Designing a nanobody against the DinI-like protein Z3305/ECs2939

The target is the DinI-like protein Z3305/ECs2939 of prophage CP-933V, from Escherichia coli O157:H7.

Target sequence: MRVEICIAKEKITKMPNGAVDALKEELTRRISKRYDDVEVIVKATSNDGLSVTRTADKDSAKTFVQETLKDTWESADEWFVR

Starting nanobody, numbered sequentially rather than by an antibody scheme: QVQLQESGGGLVQAGGSLRLSCAASERISSFFIMGWYRQAPGKEREFVATIFGRSLPFYADSVKGRFTISRDNAKNTVYLQMNSLKPEDTAVYYCAAERFEDFRYTDYWGQGTQVTVSS

This is the structural model for those sequences.
Amino acid sequence: MRVEICIAKEKITKMPNGAVDALKEELTRRISKRYDDVEVIVKATSNDGLSVTRTADKDSAKTFVQETLKDTWESADEWFVR
Amino acid sequence: QVQLQESGGGLVQAGGSLRLSCAASERISSFFIMGWYRQAPGKEREFVATIFGRSLPFYADSVKGRFTISRDNAKNTVYLQMNSLKPEDTAVYYCAAERFEDFRYTDYWGQGTQVTVSS
């Protein structure tokens, strides 16, 4: 399963150093509890976006990843240590 | 639907202090970044300070050491404590919040509050 997260470049400059790498690691950990062979890619692009590929159950996987991403962002003080 | 309301702006002498508040109509715990931007007349809007997650501040170099951002989830409010104010800090200050929903990062902005620093 491949998860691709696009974050607008202007938003990345407003984040603490290492936040993007830490997000990638935490998402991989949480998604891997449910899916095998998880690859999480975080890109700086012109537009925000989320895509989930290389899975047979695309709609359920997208919903799970969206909920997981929302929960991960809302709990950043638990997994992102200064 | 999400509403951000700034308050606490005004006229102050150089060297003085102001505290800006930004009250949200929804739980601010749902926003992964909240912060302050400012725009002086004839200039582009510029970054001032953000809080990432609950407690991780990030500041523009021009305000570092003088401004302190904080958030109070119980009051649904973000604060900007501005100390040692300079005439160059004169601007309209905007509160902004970002969250991830519906496969997009959604930005919300307040209407702005005027800060004027006299020499």

All structures and changes in binding described here are computed predictions, unconfirmed by measurement.

1. The starting binder has no reliable placement on the target, so I33 in its CDR1 loop and F103 in CDR3 have no assignable contacts. How does I33L/F103Y change affinity? Result: It probably raises it greatly, and this variant becomes the current lead. L33 rests against target K14 and M15, while Y103 meets target L50, K62 and Q66. Both loops now appear to have a foothold, though this variant cannot divide the credit between the mutations.

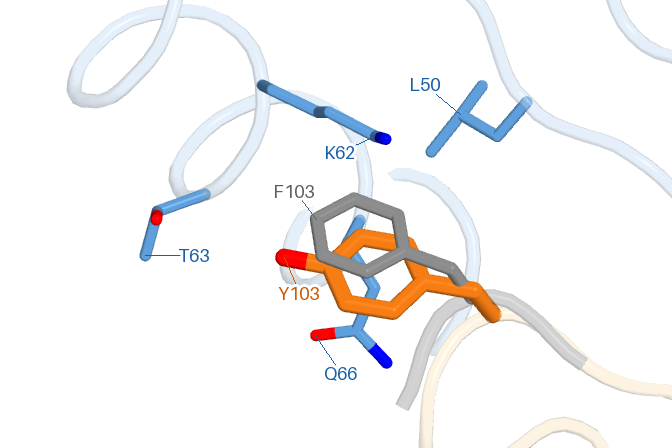
F103Y beside target L50, K62, T63 and Q66, with the old side chain gray, the new one orange and the target's residues blue. These views use one predicted model apiece and draw its polar contacts as dashes; only those that persist from model to model count as bonds in the text.

2. Binder E101, in CDR3, forms a salt bridge with target K70. Does E101R make a weaker binder? Result: Yes, a far weaker one by prediction. The nanobody no longer settles in a dependable position, plausibly because an attraction to the lysine gives way to repulsion between positive charges.

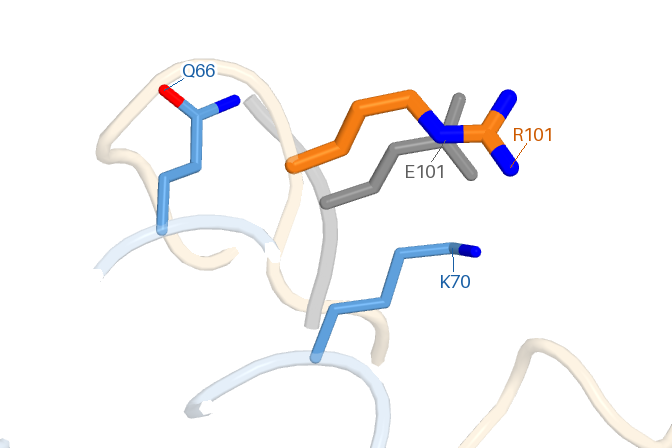
E101R with target Q66 and K70.

3. Binder P57, in CDR2, makes no consistent contact with the target. How does P57M stack up against the current lead? Result: Far behind it in predicted binding. Methionine finds no lasting partner either. Binder Y103 gains a hydrogen bond to target Q66, but the binder loses R54's backbone hydrogen bond to target D77, F100's contact with Q66 and E101's salt bridge to K70. Proline may help by restraining the loop's shape.

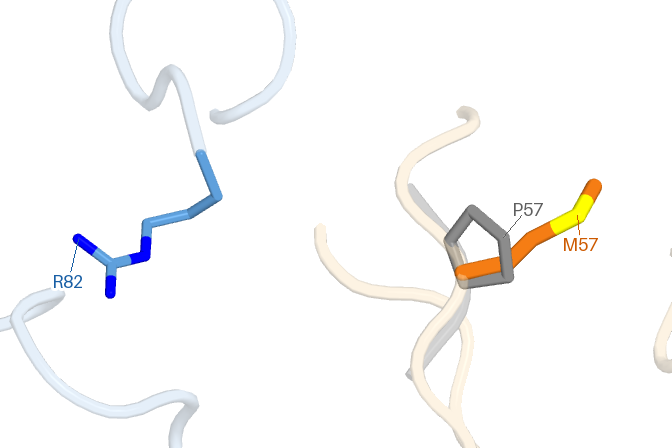
P57M with target R82.

4. In CDR2, binder F52 touches target P16, A19, W73, A76 and F80, and binder F58 touches target P16, F80 and R82. Weaker or stronger: the binder with F52W/F58D? Result: Much weaker, as modelled, with no credible bound arrangement. Tryptophan may crowd this largely nonpolar patch, and aspartate may be costly to bury there; either could be responsible.

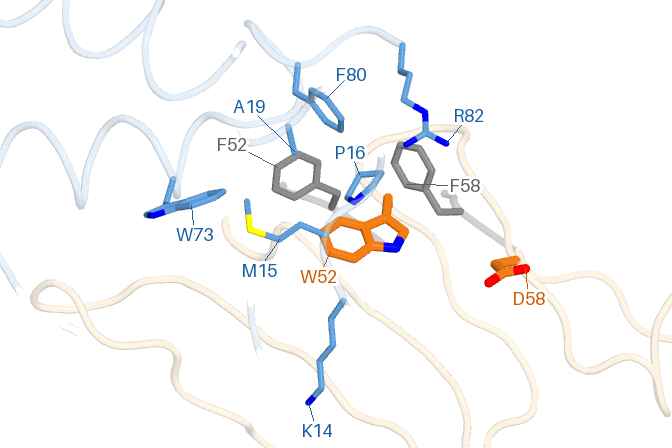
F52W/F58D with target residues including P16, A19, W73, F80 and R82.

5. Binder F32, in CDR1, lies against target M15 and W73. In what direction, if any, would F32Y move binding? Result: Slightly downward, by prediction. Tyrosine keeps both partners, and binder Y37 and E98 pick up target K14 and K11, respectively. Binder E101 touches target K70 but loses its salt bridge, which may account for the small cost.

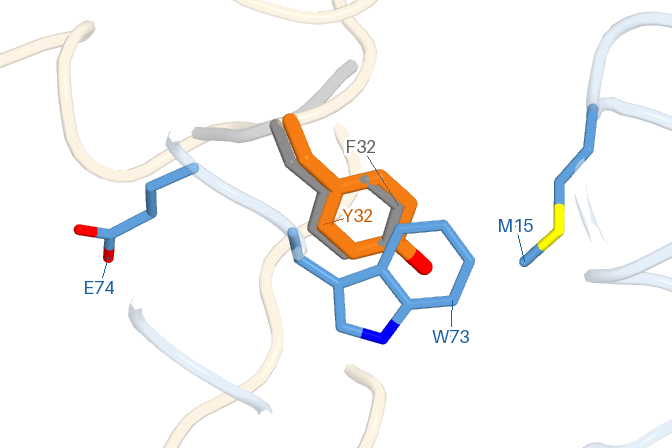
F32Y with target M15, W73 and E74.

6. Binder L56, in CDR2, contacts target D77 and F80. How does L56H change affinity? Result: It probably lowers it sharply. The binder shifts, bringing histidine against target P16, F80 and V81. Despite new contacts elsewhere, binder F32 loses target M15, and binder L33 loses both K14 and M15. The polar ring seems to favor a seating that loosens CDR1's nonpolar grip.

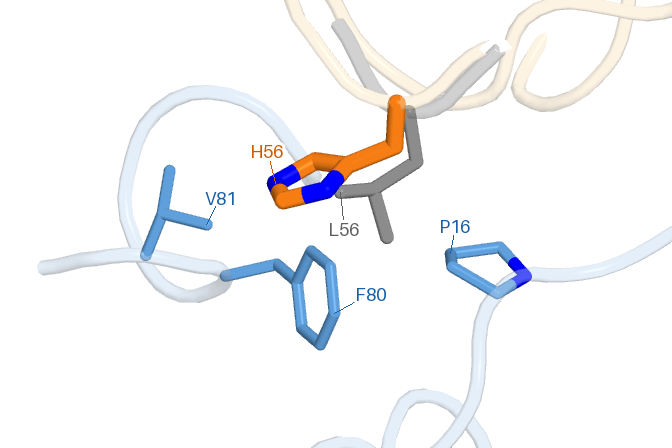
L56H with target P16, F80 and V81, the old binder overlaid on the new pose.

7. Binder Y103 sits against target L50, K62 and Q66. How does Y103L compare with the current lead? Result: Its computed binding falls far behind, and no trustworthy complex emerges. Leucine probably cannot replace the reach and flat face that tyrosine offers these side chains.

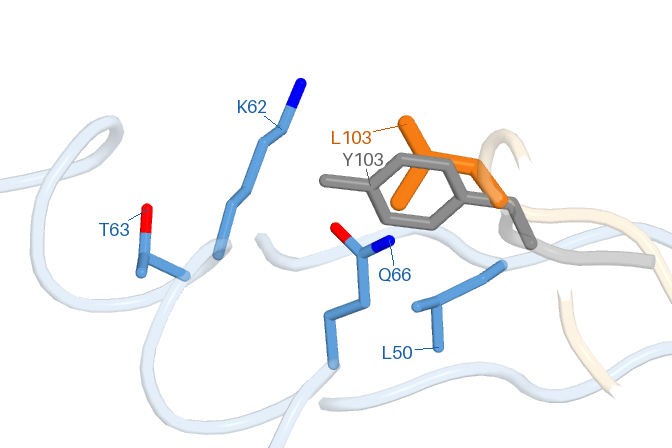
Y103L with target L50, K62, T63 and Q66.

8. Y103F removes only the hydroxyl from that same binder tyrosine, restoring the starting residue while keeping L33. Is this binder weaker or stronger? Result: Far weaker, by prediction, and its placement becomes uncertain. I33L alone therefore appears insufficient for the first variant's gain. The hydroxyl seems important, perhaps for hydrogen bonding, although the current lead's contacts do not establish why.

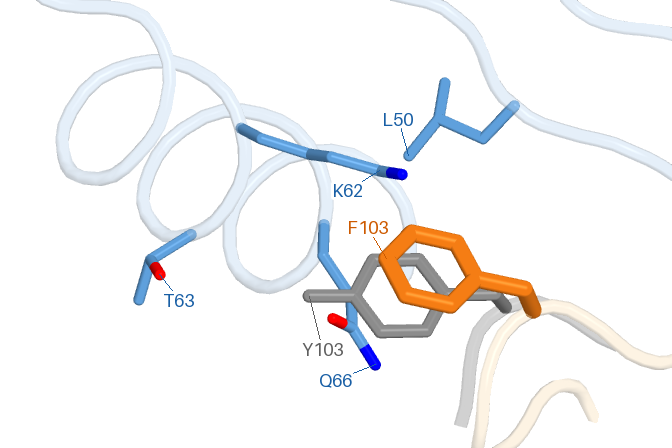
Y103F with target L50, K62, T63 and Q66.

9. Binder F32 has target M15 and W73 as its neighbors. Which way, if any, would F32E move binding? Result: Steeply downward in the prediction, leaving no well-defined complex. Since tyrosine costs little here, the likely problem is trading an aromatic ring for a charge beside two hydrophobic side chains.

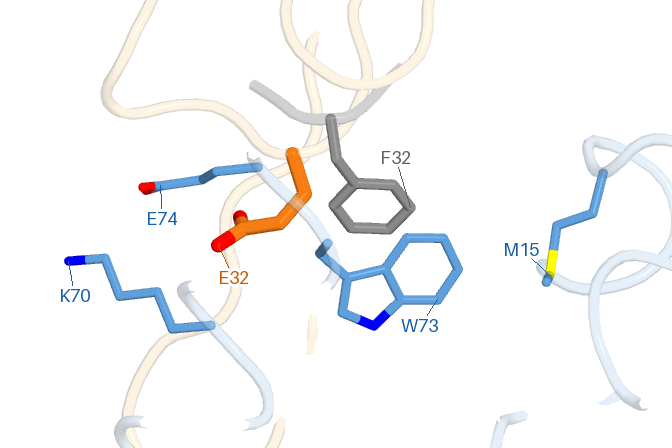
F32E with target M15, K70, W73 and E74.

10. Binder F52 lies among target P16, A19, W73, A76 and F80. How does F52L change affinity? Result: It probably raises it, and the mutation joins the current lead. Leucine keeps target P16, W73 and A76. Binder Y37 reaches target K14, binder T50 hydrogen-bonds to that lysine's backbone, and binder L56 meets target A76, while CDR1 gives up contacts with K14 and M15. A smaller hydrophobic side chain may let the binder seat more comfortably.

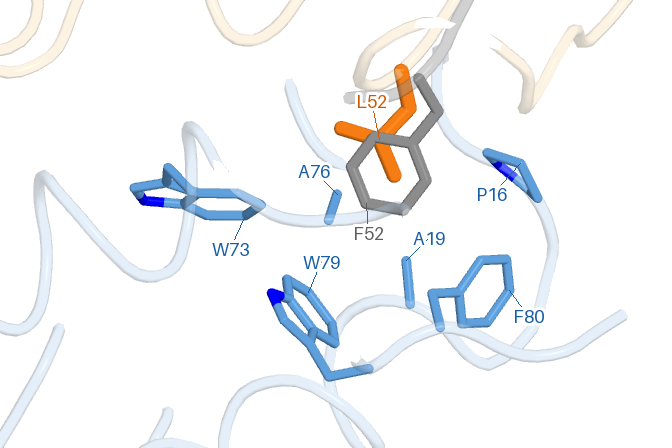
F52L with target P16, A19, W73, A76, W79 and F80.

11. Binder F32 now touches target W73, and binder L52 touches target P16, W73 and A76. Does F32Q/L52Q weaken binding? Result: Yes, it is predicted to weaken it greatly, and the binder cannot be placed reliably. Two polar amides probably cover the surface around W73 poorly, though their separate effects are unknown.

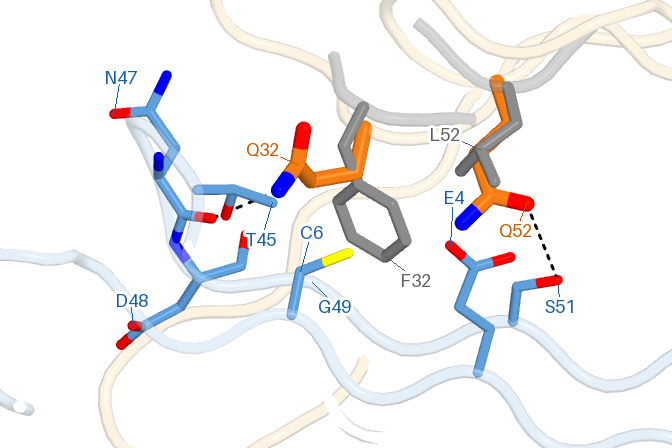
F32Q/L52Q with target E4, C6, T45, N47, D48, G49 and S51, the old binder overlaid on the new pose.

12. Binder D102, in CDR3, hydrogen-bonds through its backbone to target Q66. How does D102T stack up against the current lead? Result: Far behind it in modelled binding. Threonine only grazes Q66. Some contacts appear elsewhere, but binder L56, F100 and E101 lose target A76, Q66 and K70, respectively. A side chain that branches next to the backbone may distort this stretch of CDR3.

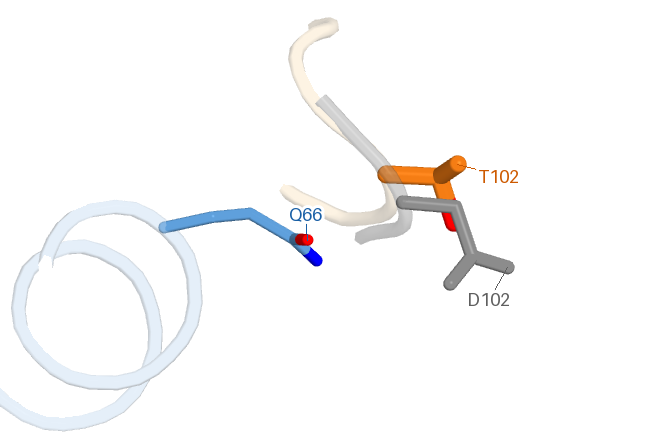
D102T with target Q66.

13. Binder F58 now contacts target K14, M15 and P16. Binder Y105, in CDR3, touches target K11, D48 and W73, and hydrogen-bonds to W73. Weaker or stronger: the binder with F58D/Y105F? Result: Much weaker, as computed. D58 holds no consistent contact. F105 loses the bond to W73, yet keeps its neighbors, adds target I7 and M15, and makes backbone hydrogen bonds to K11 and D48. F58D is a suspect, since it also appears in variant 4, but neither mutation is tested alone.

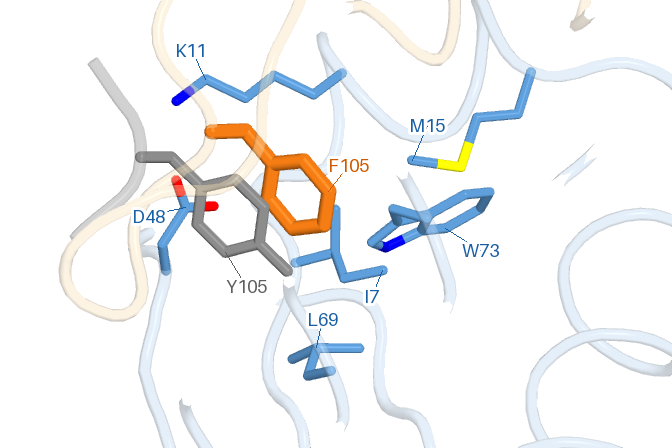
Y105F with target I7, K11, M15, D48, L69 and W73.

14. Binder Y105 spans target K11, D48 and W73. In what direction, if any, would Y105E move binding? Result: Far downward, by prediction, with no convincing bound position. Although glutamate could in principle pair with K11, it removes the ring beside W73 and may be repelled by D48.

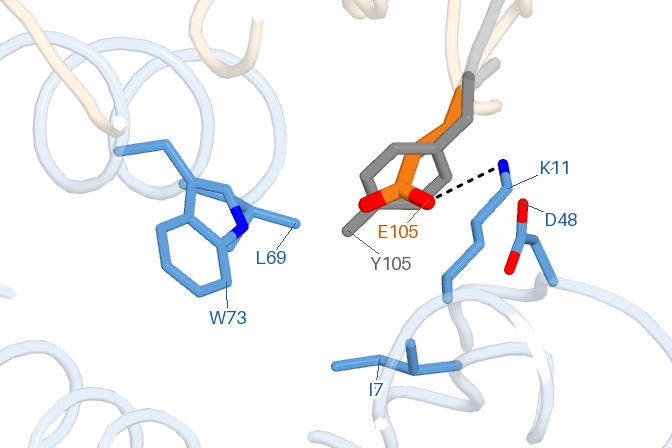
Y105E with target I7, K11, D48, L69 and W73.

15. Binder F32 leans on target W73, and the backbone of binder D102 bonds to target Q66. How does F32L/D102S change affinity? Result: It probably lowers it greatly. The complex is too uncertain to assign new contacts. Other substitutions at each position also fare worse, so the missing ring, an altered CDR3 shape or both could be responsible.

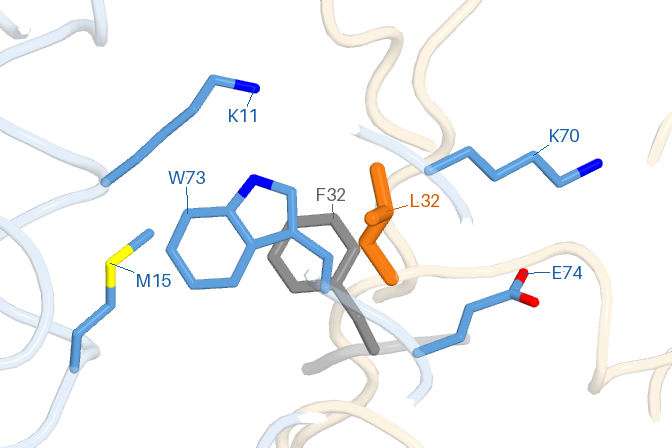
F32L with target K11, M15, K70, W73 and E74.

16. In CDR2, binder S55 hydrogen-bonds to target D77 through both backbone and side chain, while binder L56 touches target A76, F80 and R82. Does S55R/L56I make a weaker binder? Result: Not weaker, just about equivalent by prediction, so the current lead stays. R55 keeps hydrogen bonds to D77 and adds a salt bridge, and I56 meets target P16, A76 and F80. Binder Y103 loses a hydrogen bond to target T63, so gains and losses may cancel.

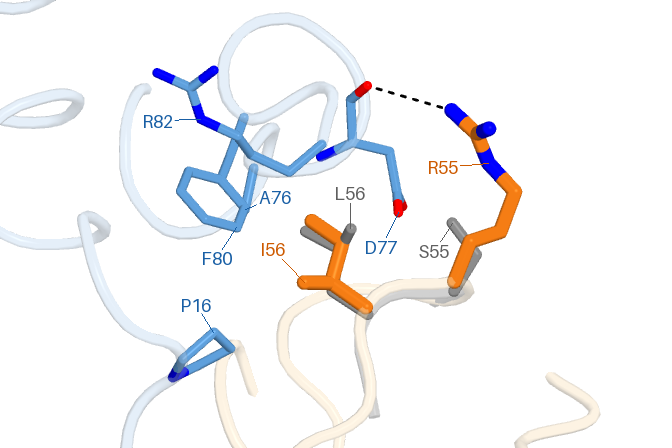
S55R/L56I with target P16, A76, D77, F80 and R82.

17. Binder E98, in CDR3, touches target K11 and forms a salt bridge with it, but also lies near the negative charge of target D48. How does E98M compare with the current lead? Result: Ahead of it in predicted binding, so the mutation is kept. Methionine lies along target K11 and K14. Binder F32 and L33 regain target M15, and F32 adds target E74, while the contacts gained in variant 10 disappear. Relief from repulsion, together with nonpolar contact along the lysine side chains, plausibly outweighs the lost salt bridge.

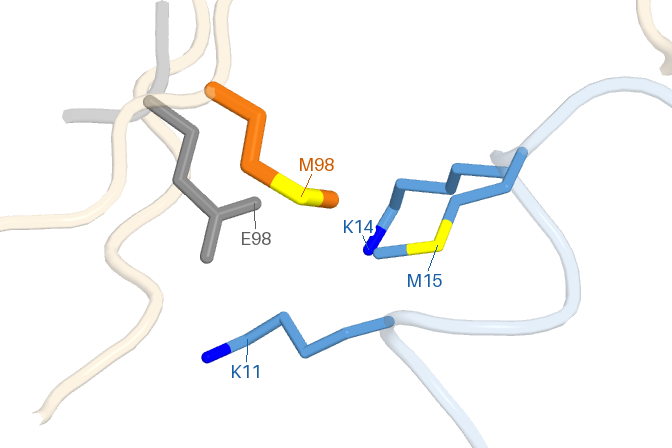
E98M with target K11, K14 and M15.

The best design overall carries I33L/F52L/E98M/F103Y. It is predicted to bind far better than the starting nanobody, and its interface is modelled with confidence.

Final sequence: QVQLQESGGGLVQAGGSLRLSCAASERISSFFLMGWYRQAPGKEREFVATILGRSLPFYADSVKGRFTISRDNAKNTVYLQMNSLKPEDTAVYYCAAMRFEDYRYTDYWGQGTQVTVSS

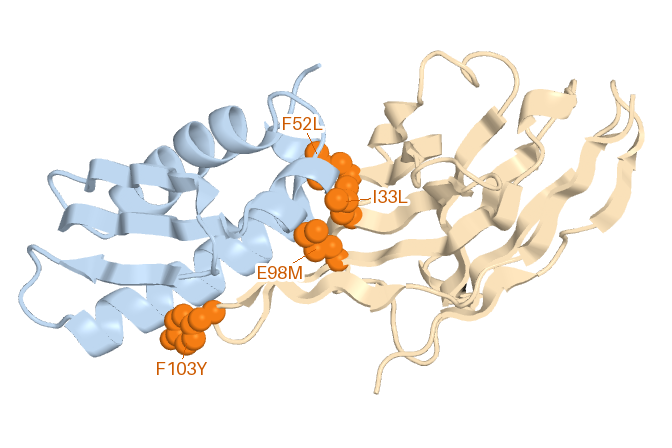
The whole final complex, with the target pale blue, the binder pale orange and the side chains of I33L/F52L/E98M/F103Y as orange spheres.

The predictions favor hydrophobic cover for target M15, P16, W73, A76 and F80, supplied by binder F32, L33, L52, L56 and F58. Phenylalanine does best among the residues tried at position 32, with tyrosine slightly behind, whereas position 52 prefers leucine to phenylalanine. Alongside this patch, binder R54 and S55 hydrogen-bond to target D77, and position 57 favors proline over methionine, perhaps for loop shape.

In CDR3, the predictions favor tyrosine at 103, hydroxyl included, against target L50, K62 and Q66. They also favor keeping tyrosine at 105, where it hydrogen-bonds to target W73, and prefer uncharged methionine to glutamate at 98. Binder F100 rests on target Q66, L69 and K70, while acidic binder residues E101 and D107 face target K70 and K14. F100 and D107 are never varied, so their importance is inferred from contacts alone.

The single mutations to avoid, by these predictions, are glutamate at binder position 32 or 105, histidine at 56, methionine at 57, arginine at 101, threonine at 102, and leucine or phenylalanine at 103. Aspartate at 58 and tryptophan or glutamine at 52 are suspect only from paired mutations. Salt bridges are best judged with their surroundings: one variant adds a bridge to target D77 with no predicted gain, while another gives up a bridge near target D48 and is predicted to bind better.